Edits to a minibinder against a Micromonospora C2H2-type domain-containing protein

The target was a C2H2-type domain-containing protein from Micromonospora, possibly a single domain of it. Its site combined a face of β-strands with neighboring loops, and offered both hydrophobic surface and several arginines.

Target sequence: MSAMRHTIRPFGVTAHPEWCAPDRCGYLVPPVMAHMARRHRGQMHRVGDSRASGVVATYLIAADGLGPMVGVHATCRAGNTWAELTLPQAADLAEHLLGLLEQAAGDQGADDE

Starting minibinder, 75 residues: SEEERQFIEWLRFELRQHLAPLLENGNEDGADAELRAMIIRRIRNYAAYMYPQVPPSYRPLALAFFDREVARFAQ

Backbone model:
């Protein structure tokens, strides 16, 4: 099964996850960058407006052969950053975000979005 | 040179993925000065992140690529 590993092929014996987006996938890595992990990427989901308050974008990402993490990008006029969260970390973030929405609703200024 | 070409094409693809949160379909053209500044800042942040990971022999090529990308959005 490993006889063809000497060629640079994006899909050797590793299948793409079902969530992998073909137009975003980073499985191909040039030989000079072989020390970098080959990464699969899912569809990007965006919240916000790049011109106004900023944008938060999220997507699944995984090194080939490993389980997924959640990629998070935040960009606004003041700056930008990105991070990769483990699934437990992403779950914690989701819980905290829902908690903030509940808190805002209790103050009668609840966001109707 | 084929190797260099592959490297630049990979960098271009990776940068495009990194910029995607700012660039919705159809938003790349007509960007105003504020959006262009945000894009340039993100390119520079990505370059700082990527540069230490590039082998030393390829670093001049990577810097040239990022400089060209910054220049493209500065005008």
């Amino acid at each position: 099964m490993s006889a063809m590993r000497h060629t640079i092929r994006p899909f050797g014996v590793t299948a793409h996850p079902e969530w992998c987006a073909p137009d975003r996938c980073g499985y191909l890595v040039p030989p000079v960058m072989a020390h970098m992990a080959r990464r699969h990427r899912g569809q990007m989901h965006r919240v916000g407006d790049s011109r106004a308050s900023g944008v938060v974008a999220t997507y699944l990402i995984a090194a080939d052969g490993l389980g997924p993490m959640v990629g998070v990008h935040a960009t606004c006029r003041a700056g930008n950053t990105w991070a990769e969260l483990t699934l437990p970390q992403a779950a914690d973030l989701a819980e905290h975000l829902l908690g903030l929405l509940e808190q805002a609703a209790g103050d009668q200024g609840a966001d109707d979005e | 040179s084929e190797e260099e070409r592959q490297f630049i094409e990979w960098l271009r693809f990776e940068l495009r993925q990194h910029l995607a949160p700012l660039l919705e379909n159809g938003n790349e053209d007509g960007a105003d000065a504020e959006l262009r500044a945000m894009i340039i800042r993100r390119i520079r942040n990505y370059a700082a992140y990527m540069y230490p990971q590039v082998p030393p022999s390829y670093r001049p090529l990577a810097l040239a690529f990022f400089d060209r990308e910054v220049a493209r959005f500065a005008q």

The binder initially met the site mainly through its first two helices, which reached from a hydrophobic loop (target P30 to M36) to the strands carrying target H73, T75 and W82. All structures and changes in binding described here came from computation, not experiment. Each design was built on the running best, which at first was the starting sequence.

Design 1. The edits were L22→F, A31→W and Y46→L. Binder L22, in helix 1, rested against target T75, while loop residue A31 and helix 2 residue Y46 only grazed target R51 and W82, respectively. The result was a poorer predicted binder and was set aside. F22 still met target T75, but W31 and L46 found no stable partner, and a hydrogen bond and salt bridge to target R46 disappeared. The larger rings apparently added no useful packing.

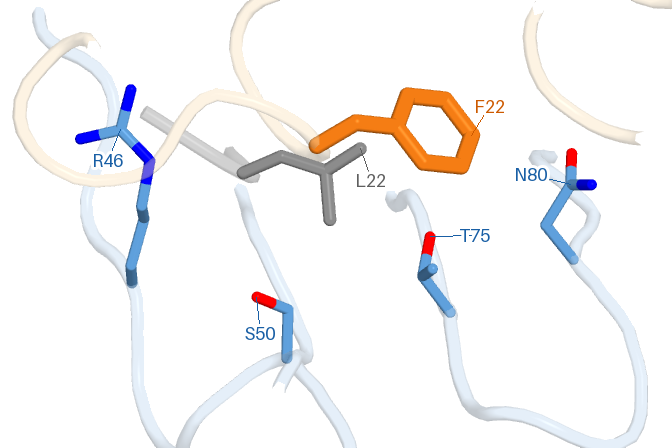
L22→F near target R46, S50, T75 and N80, with the old side chain gray, the new one orange and target residues blue. In every panel, a dashed line is a polar contact in that particular model; a bond that most other predictions lack is treated as absent in the text.

Design 2. E9→D shortened a helix 1 side chain that had no lasting contact with the target. Predicted binding stayed about the same, and the edit was not kept. D9 was equally unengaged, and the loss of a salt bridge between binder E24 and target R46 carried no evident cost.

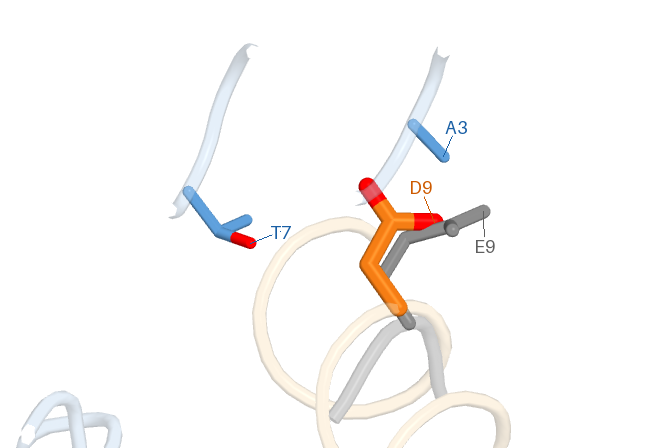
E9→D, with target A3 and T7.

Design 3. R42→E and Q53→L both lay in helix 2. Binder R42 hydrogen-bonded to target H73 and T75 and touched N80; binder Q53 lay against target M36 and made a backbone hydrogen bond to H35. The modelled interaction got stronger, and this design became the running best. Both new residues kept the same partners, so the contacts did not explain the gain. Glutamate may suit an arginine-rich site, and leucine a methionine neighbor, but neither edit was tried alone.

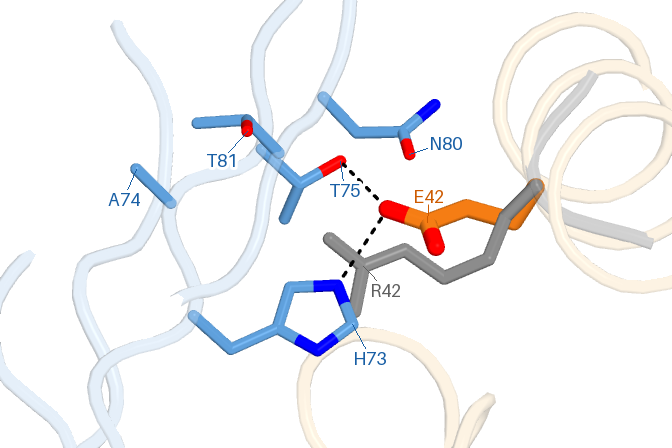
R42→E beside target H73, T75 and N80.

Design 4. This design combined R5→E, F13→L and N25→F. In helix 1, binder R5 had no regular partner and F13 lay across target D23, R24 and C25; loop residue N25 brushed target R46. Together the edits were expected to hurt, and they were dropped. L13 only skimmed the target, E5 and F25 made no lasting contact, and binder E42 exchanged its hydrogen bonds to target H73 and T75 for one to N80. Leucine may have lacked the reach of the aromatic ring.

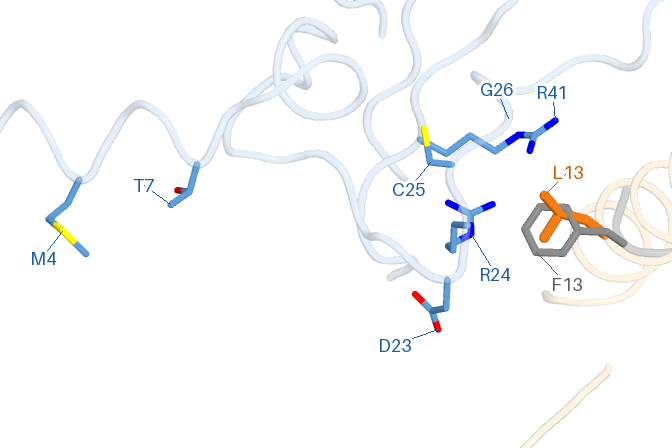
F13→L among target D23, R24, C25 and G26.

Design 5. E14→D altered a helix 1 residue that formed a salt bridge with target R41, and E24→R altered a loop residue lying against target R46. The modelled interaction weakened, so the running best stood. D14 kept the bridge, whereas binder R24 left target R46 and merely grazed G48. Repulsion between arginines was a plausible cause, although the shorter acid may also have contributed.

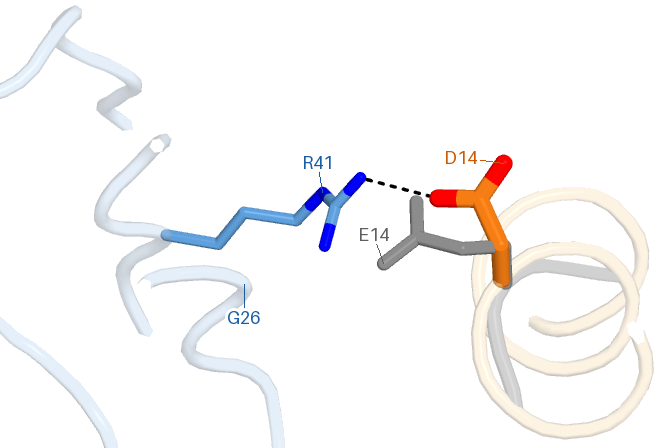
E14→D, with target G26 and R41.

Design 6. The edits were F7→W and W10→F in helix 1 and E34→Q in helix 2. Binder F7 touched target V32 and M33, W10 covered target P30, M33 and M36, and E34 formed a salt bridge with target R77. Predicted binding fell, and none was retained. W7 held the same partners, but F10 touched only target M33 and A37, and Q34 met target R77 without the bridge. Either reduced coverage of the hydrophobic loop or the lost charge pair could have been responsible.

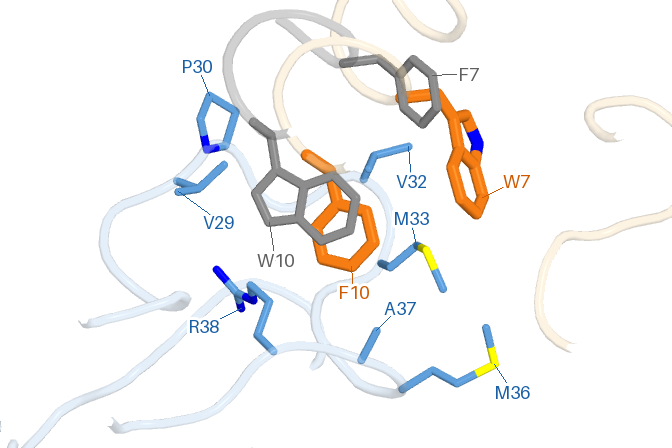
W10→F and F7→W beside target P30, V32, M33, M36 and A37.

Design 7. P21→V replaced a helix 1 proline that contacted target M44, A57 and H73 and made a backbone hydrogen bond to target R46. This gave a better predicted binder, and the edit was carried forward. V21 sat against target V55, A57, H73 and T75, and binder M38 gained contact with target T75. The branched, nonpolar side chain probably fitted this strand surface more closely, and removing proline may also have relaxed the helix.

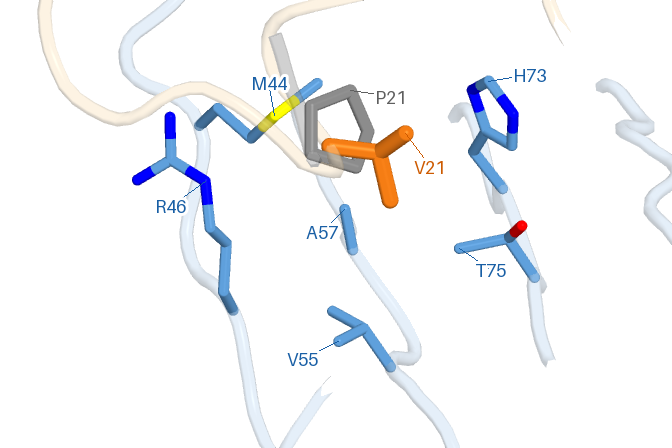
P21→V near target M44, R46, V55, A57, H73 and T75.

Design 8. Q17→M and L22→N were made in helix 1. Binder Q17 lay against target R24 and R41, hydrogen-bonding to the former, and L22 touched target T75. The modelled interaction became far weaker, and the pair was discarded. M17 kept the packing without the hydrogen bond. N22 bonded to target T75 and N80, but binder H18, V21 and M38 each lost some packing. The new polar contacts seemingly could not repay these losses.

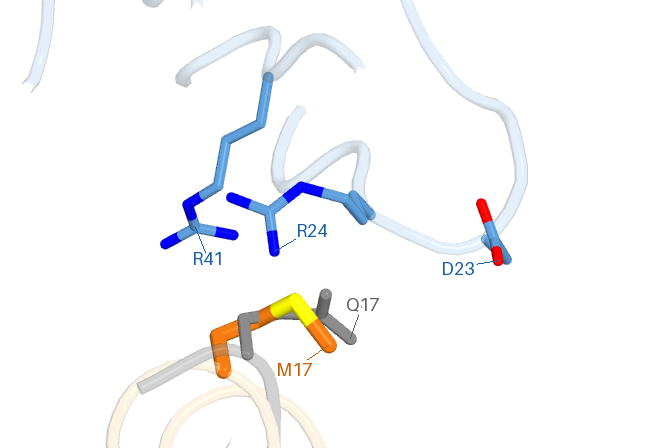
Q17→M beside target D23, R24 and R41.

Design 9. The edits were F13→H, H18→L and D32→E. In helix 1, binder F13 covered target D23 to C25 and H18 touched target H73 and W82; loop residue D32 formed a salt bridge with target R51. The combination was a poorer predicted binder and was not kept. H13 touched target R24 and bonded to the C25 backbone, L18 lost target W82, and E32 met target R51 without a bridge. Each edit gave up a contact, so the cost may have been shared.

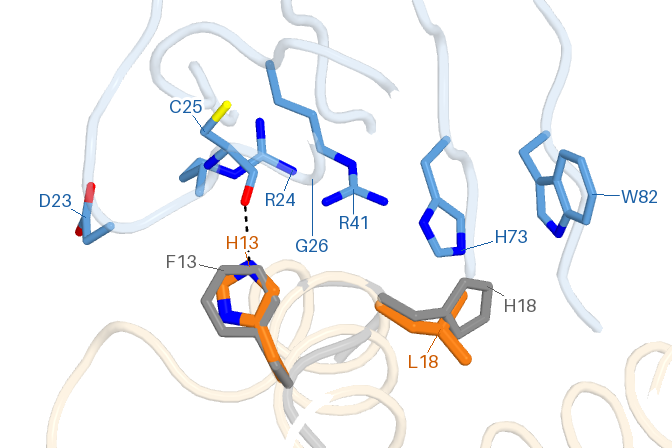
F13→H and H18→L, with target D23, R24, C25, H73 and W82.

Design 10. E9→D was applied to the current running best, in which binder E9 still had no stable target partner. The modelled interaction was essentially unchanged, and glutamate stayed. D9 made no lasting contact either, consistent with a position outside the interface.

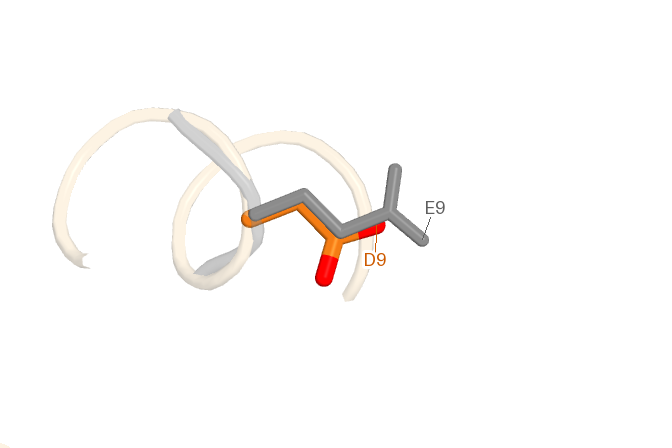
E9→D, with no target residue close enough to be drawn.

Design 11. R16→K in helix 1 and D67→E in helix 3 changed two residues that did not engage the target. They were expected neither to help nor to hurt and were not adopted. Both replacements preserved charge and stayed off the interface, which probably accounted for the neutral result.

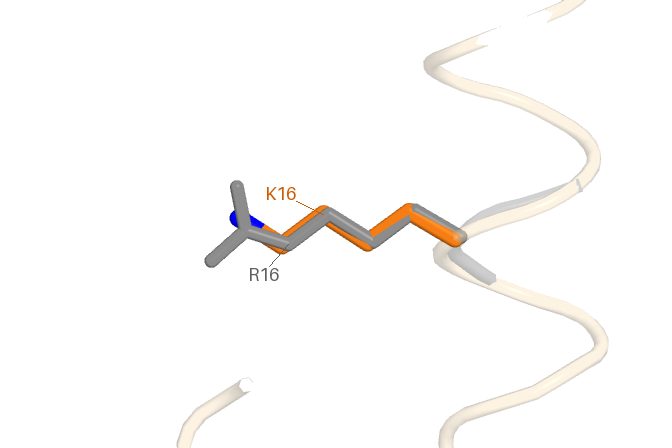
R16→K, with no target residue within drawing distance.

Design 12. W10→V, F13→E and E42→L were introduced together. Binder W10 lay on target P30 and M33, F13 covered target D23 to C25, and E42 hydrogen-bonded to target H73 and T75. A far poorer predicted binder resulted, leaving the running best in place. V10 reached only target P30, E13 moved to target Y27, and L42 touched target N80 but had no polar group for the hydrogen bonds. Disrupting separate parts of the interface at once likely explained the size of the drop.

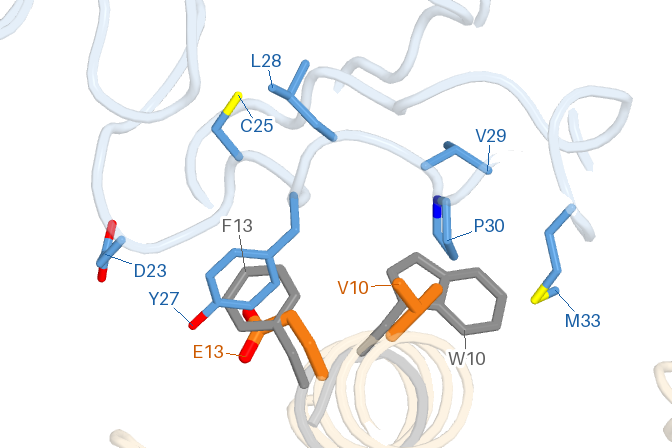
W10→V and F13→E near target D23, C25, Y27, P30 and M33.

Design 13. The edits were W10→F, Q17→D and M38→Q. Binder W10 contacted target P30 and M33, Q17 met target R24 and R41, and M38, in helix 2, rested on target S50, T75 and C76. They were expected to hurt greatly and were dropped. The binder shifted on the target: F10 spread along the hydrophobic loop, D17 formed salt bridges with both arginines, and Q38 bonded to the target C76 backbone. Meanwhile binder A20 lost target M44 and V21 lost target A57, suggesting that the new contacts came at the expense of fit against the strands.

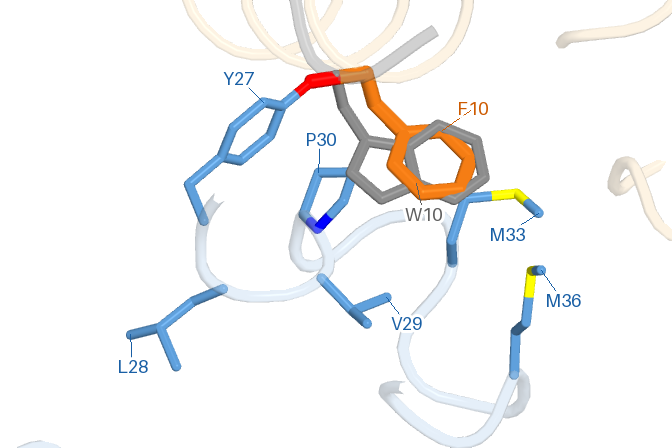
W10→F among target Y27, P30, M33 and M36.

Design 14. E3→L in helix 1 accompanied I39→V and N45→S in helix 2. Binder E3 and I39 had no regular target partners, while N45 touched target N80 and W82 and hydrogen-bonded to both the side chain and backbone of N80. The modelled interaction strengthened, and all three edits entered the running best. L3 now lay against target P31, V39 remained unengaged, and S45 kept a hydrogen bond to target N80 and contact with W82. Added hydrophobic coverage of the loop was a plausible reason, though no edit was isolated.

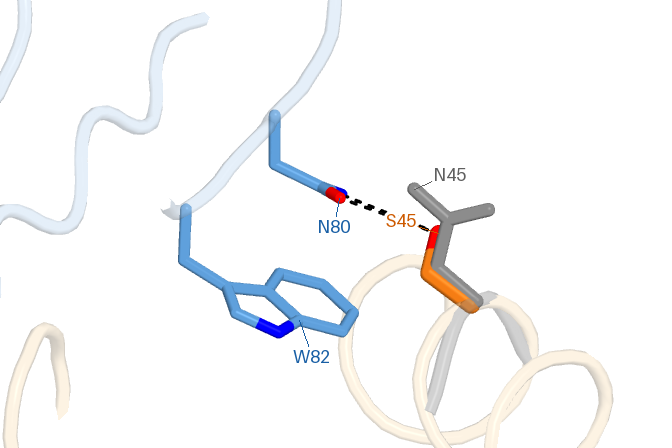
N45→S beside target N80 and W82.

Design 15. Y58→M replaced a helix 3 tyrosine that leaned on target V32. Predicted binding was about level, so tyrosine was retained. M58 touched the same valine, suggesting that this contact did not require a ring.

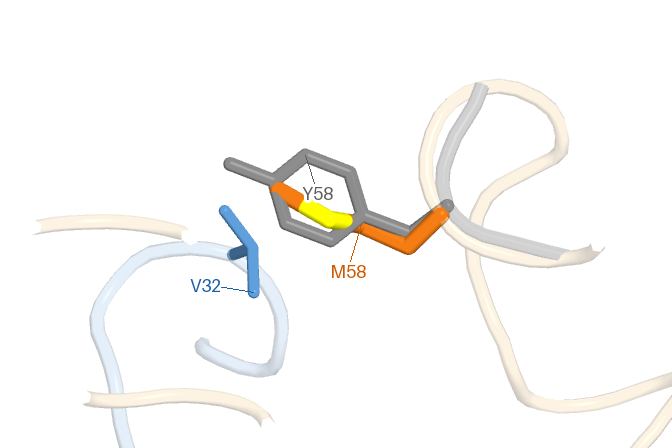
Y58→M next to target V32.

Design 16. This design carried A20→N, Y49→F and Y58→F, one in each helix. Binder A20 touched target M44 and made a backbone hydrogen bond to R46, while Y49 and Y58 rested on target W82 and V32, respectively. The modelled interaction changed little, and the running best stood. The replacements preserved these contacts, which presumably depended on neither the tyrosine hydroxyls nor alanine's small size.

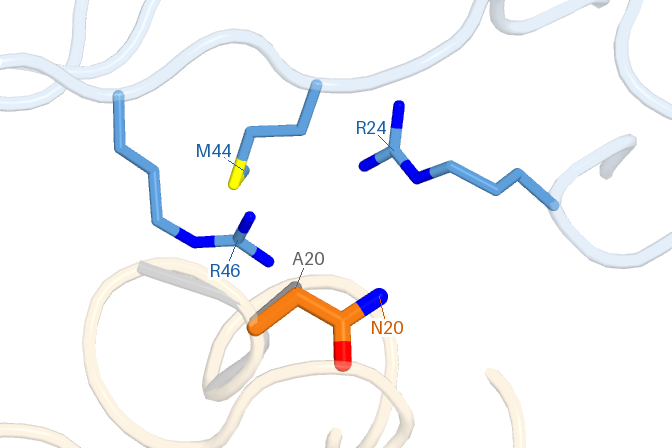
A20→N, with target R24, M44 and R46.

Design 17. H18→N and V21→T altered the face of helix 1 that met the strands. Binder H18 contacted target H73 and W82, and V21 contacted target V55, A57, H73 and T75. The pair made a poorer predicted binder and was set aside. N18 scarcely reached the histidine's partners, and binder S45 lost target W82. T21 kept valine's contacts and added a hydrogen bond to target H73. Looser packing around the target's rings, or the cost of burying a hydroxyl, may have outweighed that bond.

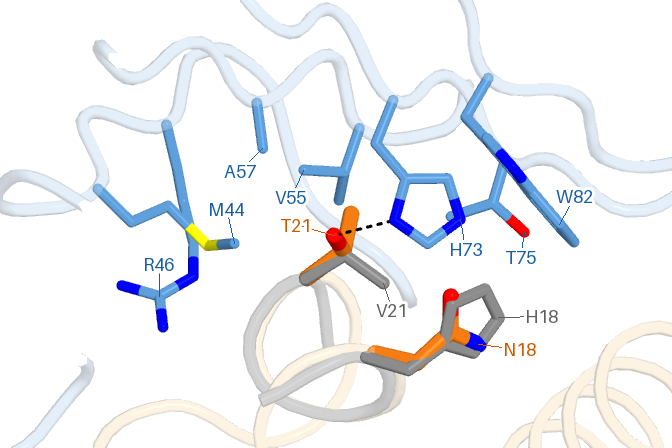
V21→T and H18→N near target V55, A57, H73, T75 and W82.

Design 18. E14→A removed the helix 1 carboxylate that paired with target R41. The edit was expected to hurt and was not kept. A14 had no stable partner, and neighboring binder F13 traded target D23 for G26. As this was the only edit, the lost salt bridge was the most likely cause.

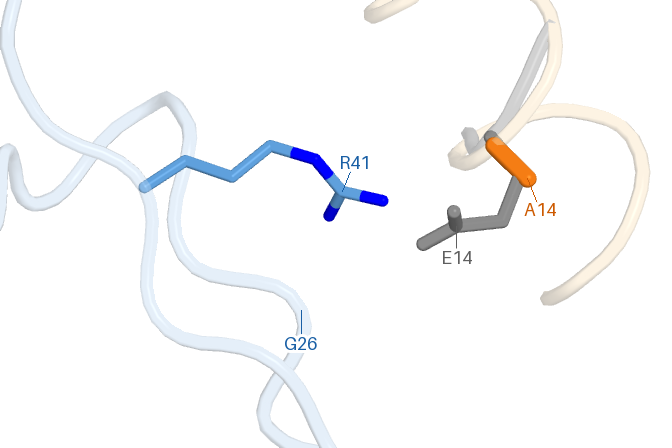
E14→A, with target G26 and R41.

Design 14 was the best overall, carrying E3→L, P21→V, I39→V, R42→E, N45→S and Q53→L. It was a far better predicted binder than the starting sequence, and its interface was modelled with confidence.

Final sequence: SELERQFIEWLRFELRQHLAVLLENGNEDGADAELRAMVIREIRSYAAYMYPLVPPSYRPLALAFFDREVARFAQ

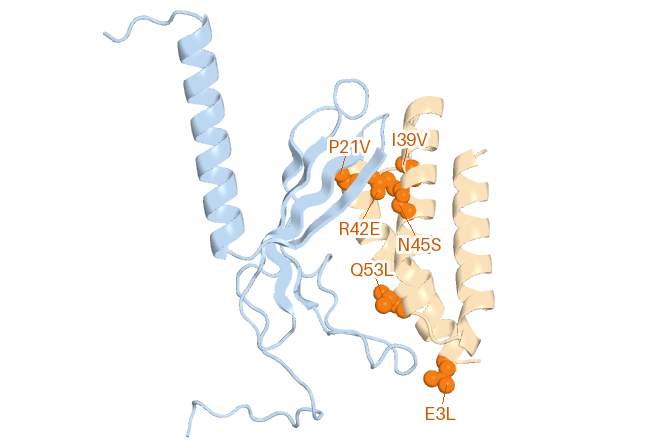
The final complex, with the target pale blue, the binder pale orange and side chains that differ from the start shown as orange spheres.

Against this target, the predictions favored close hydrophobic packing flanked by polar partners for the arginines. Single edits gave the clearest evidence, supporting a compact, nonpolar valine at binder position 21, against target V55, A57, H73 and T75, and glutamate at position 14, facing target R41. Combined edits pointed less directly to large aromatics at binder positions 10 and 13 on the target loops, glutamine at 17 bonding to target R24, and histidine at 18 against target H73 and W82. They also favored glutamate at 42, bonding to target H73 and T75, and leucines at 3 and 53 along the hydrophobic loop, with serine at 45 sufficient to bond to target N80.

Binder positions 9, 16, 20, 49, 58 and 67 tolerated the replacements tried, without predicted gain. The predictions disfavored designs that shrank the aromatics at 10 and 13, removed acids facing target arginines, or put polar side chains at the packing positions 21, 22 and 38, even when new hydrogen bonds formed.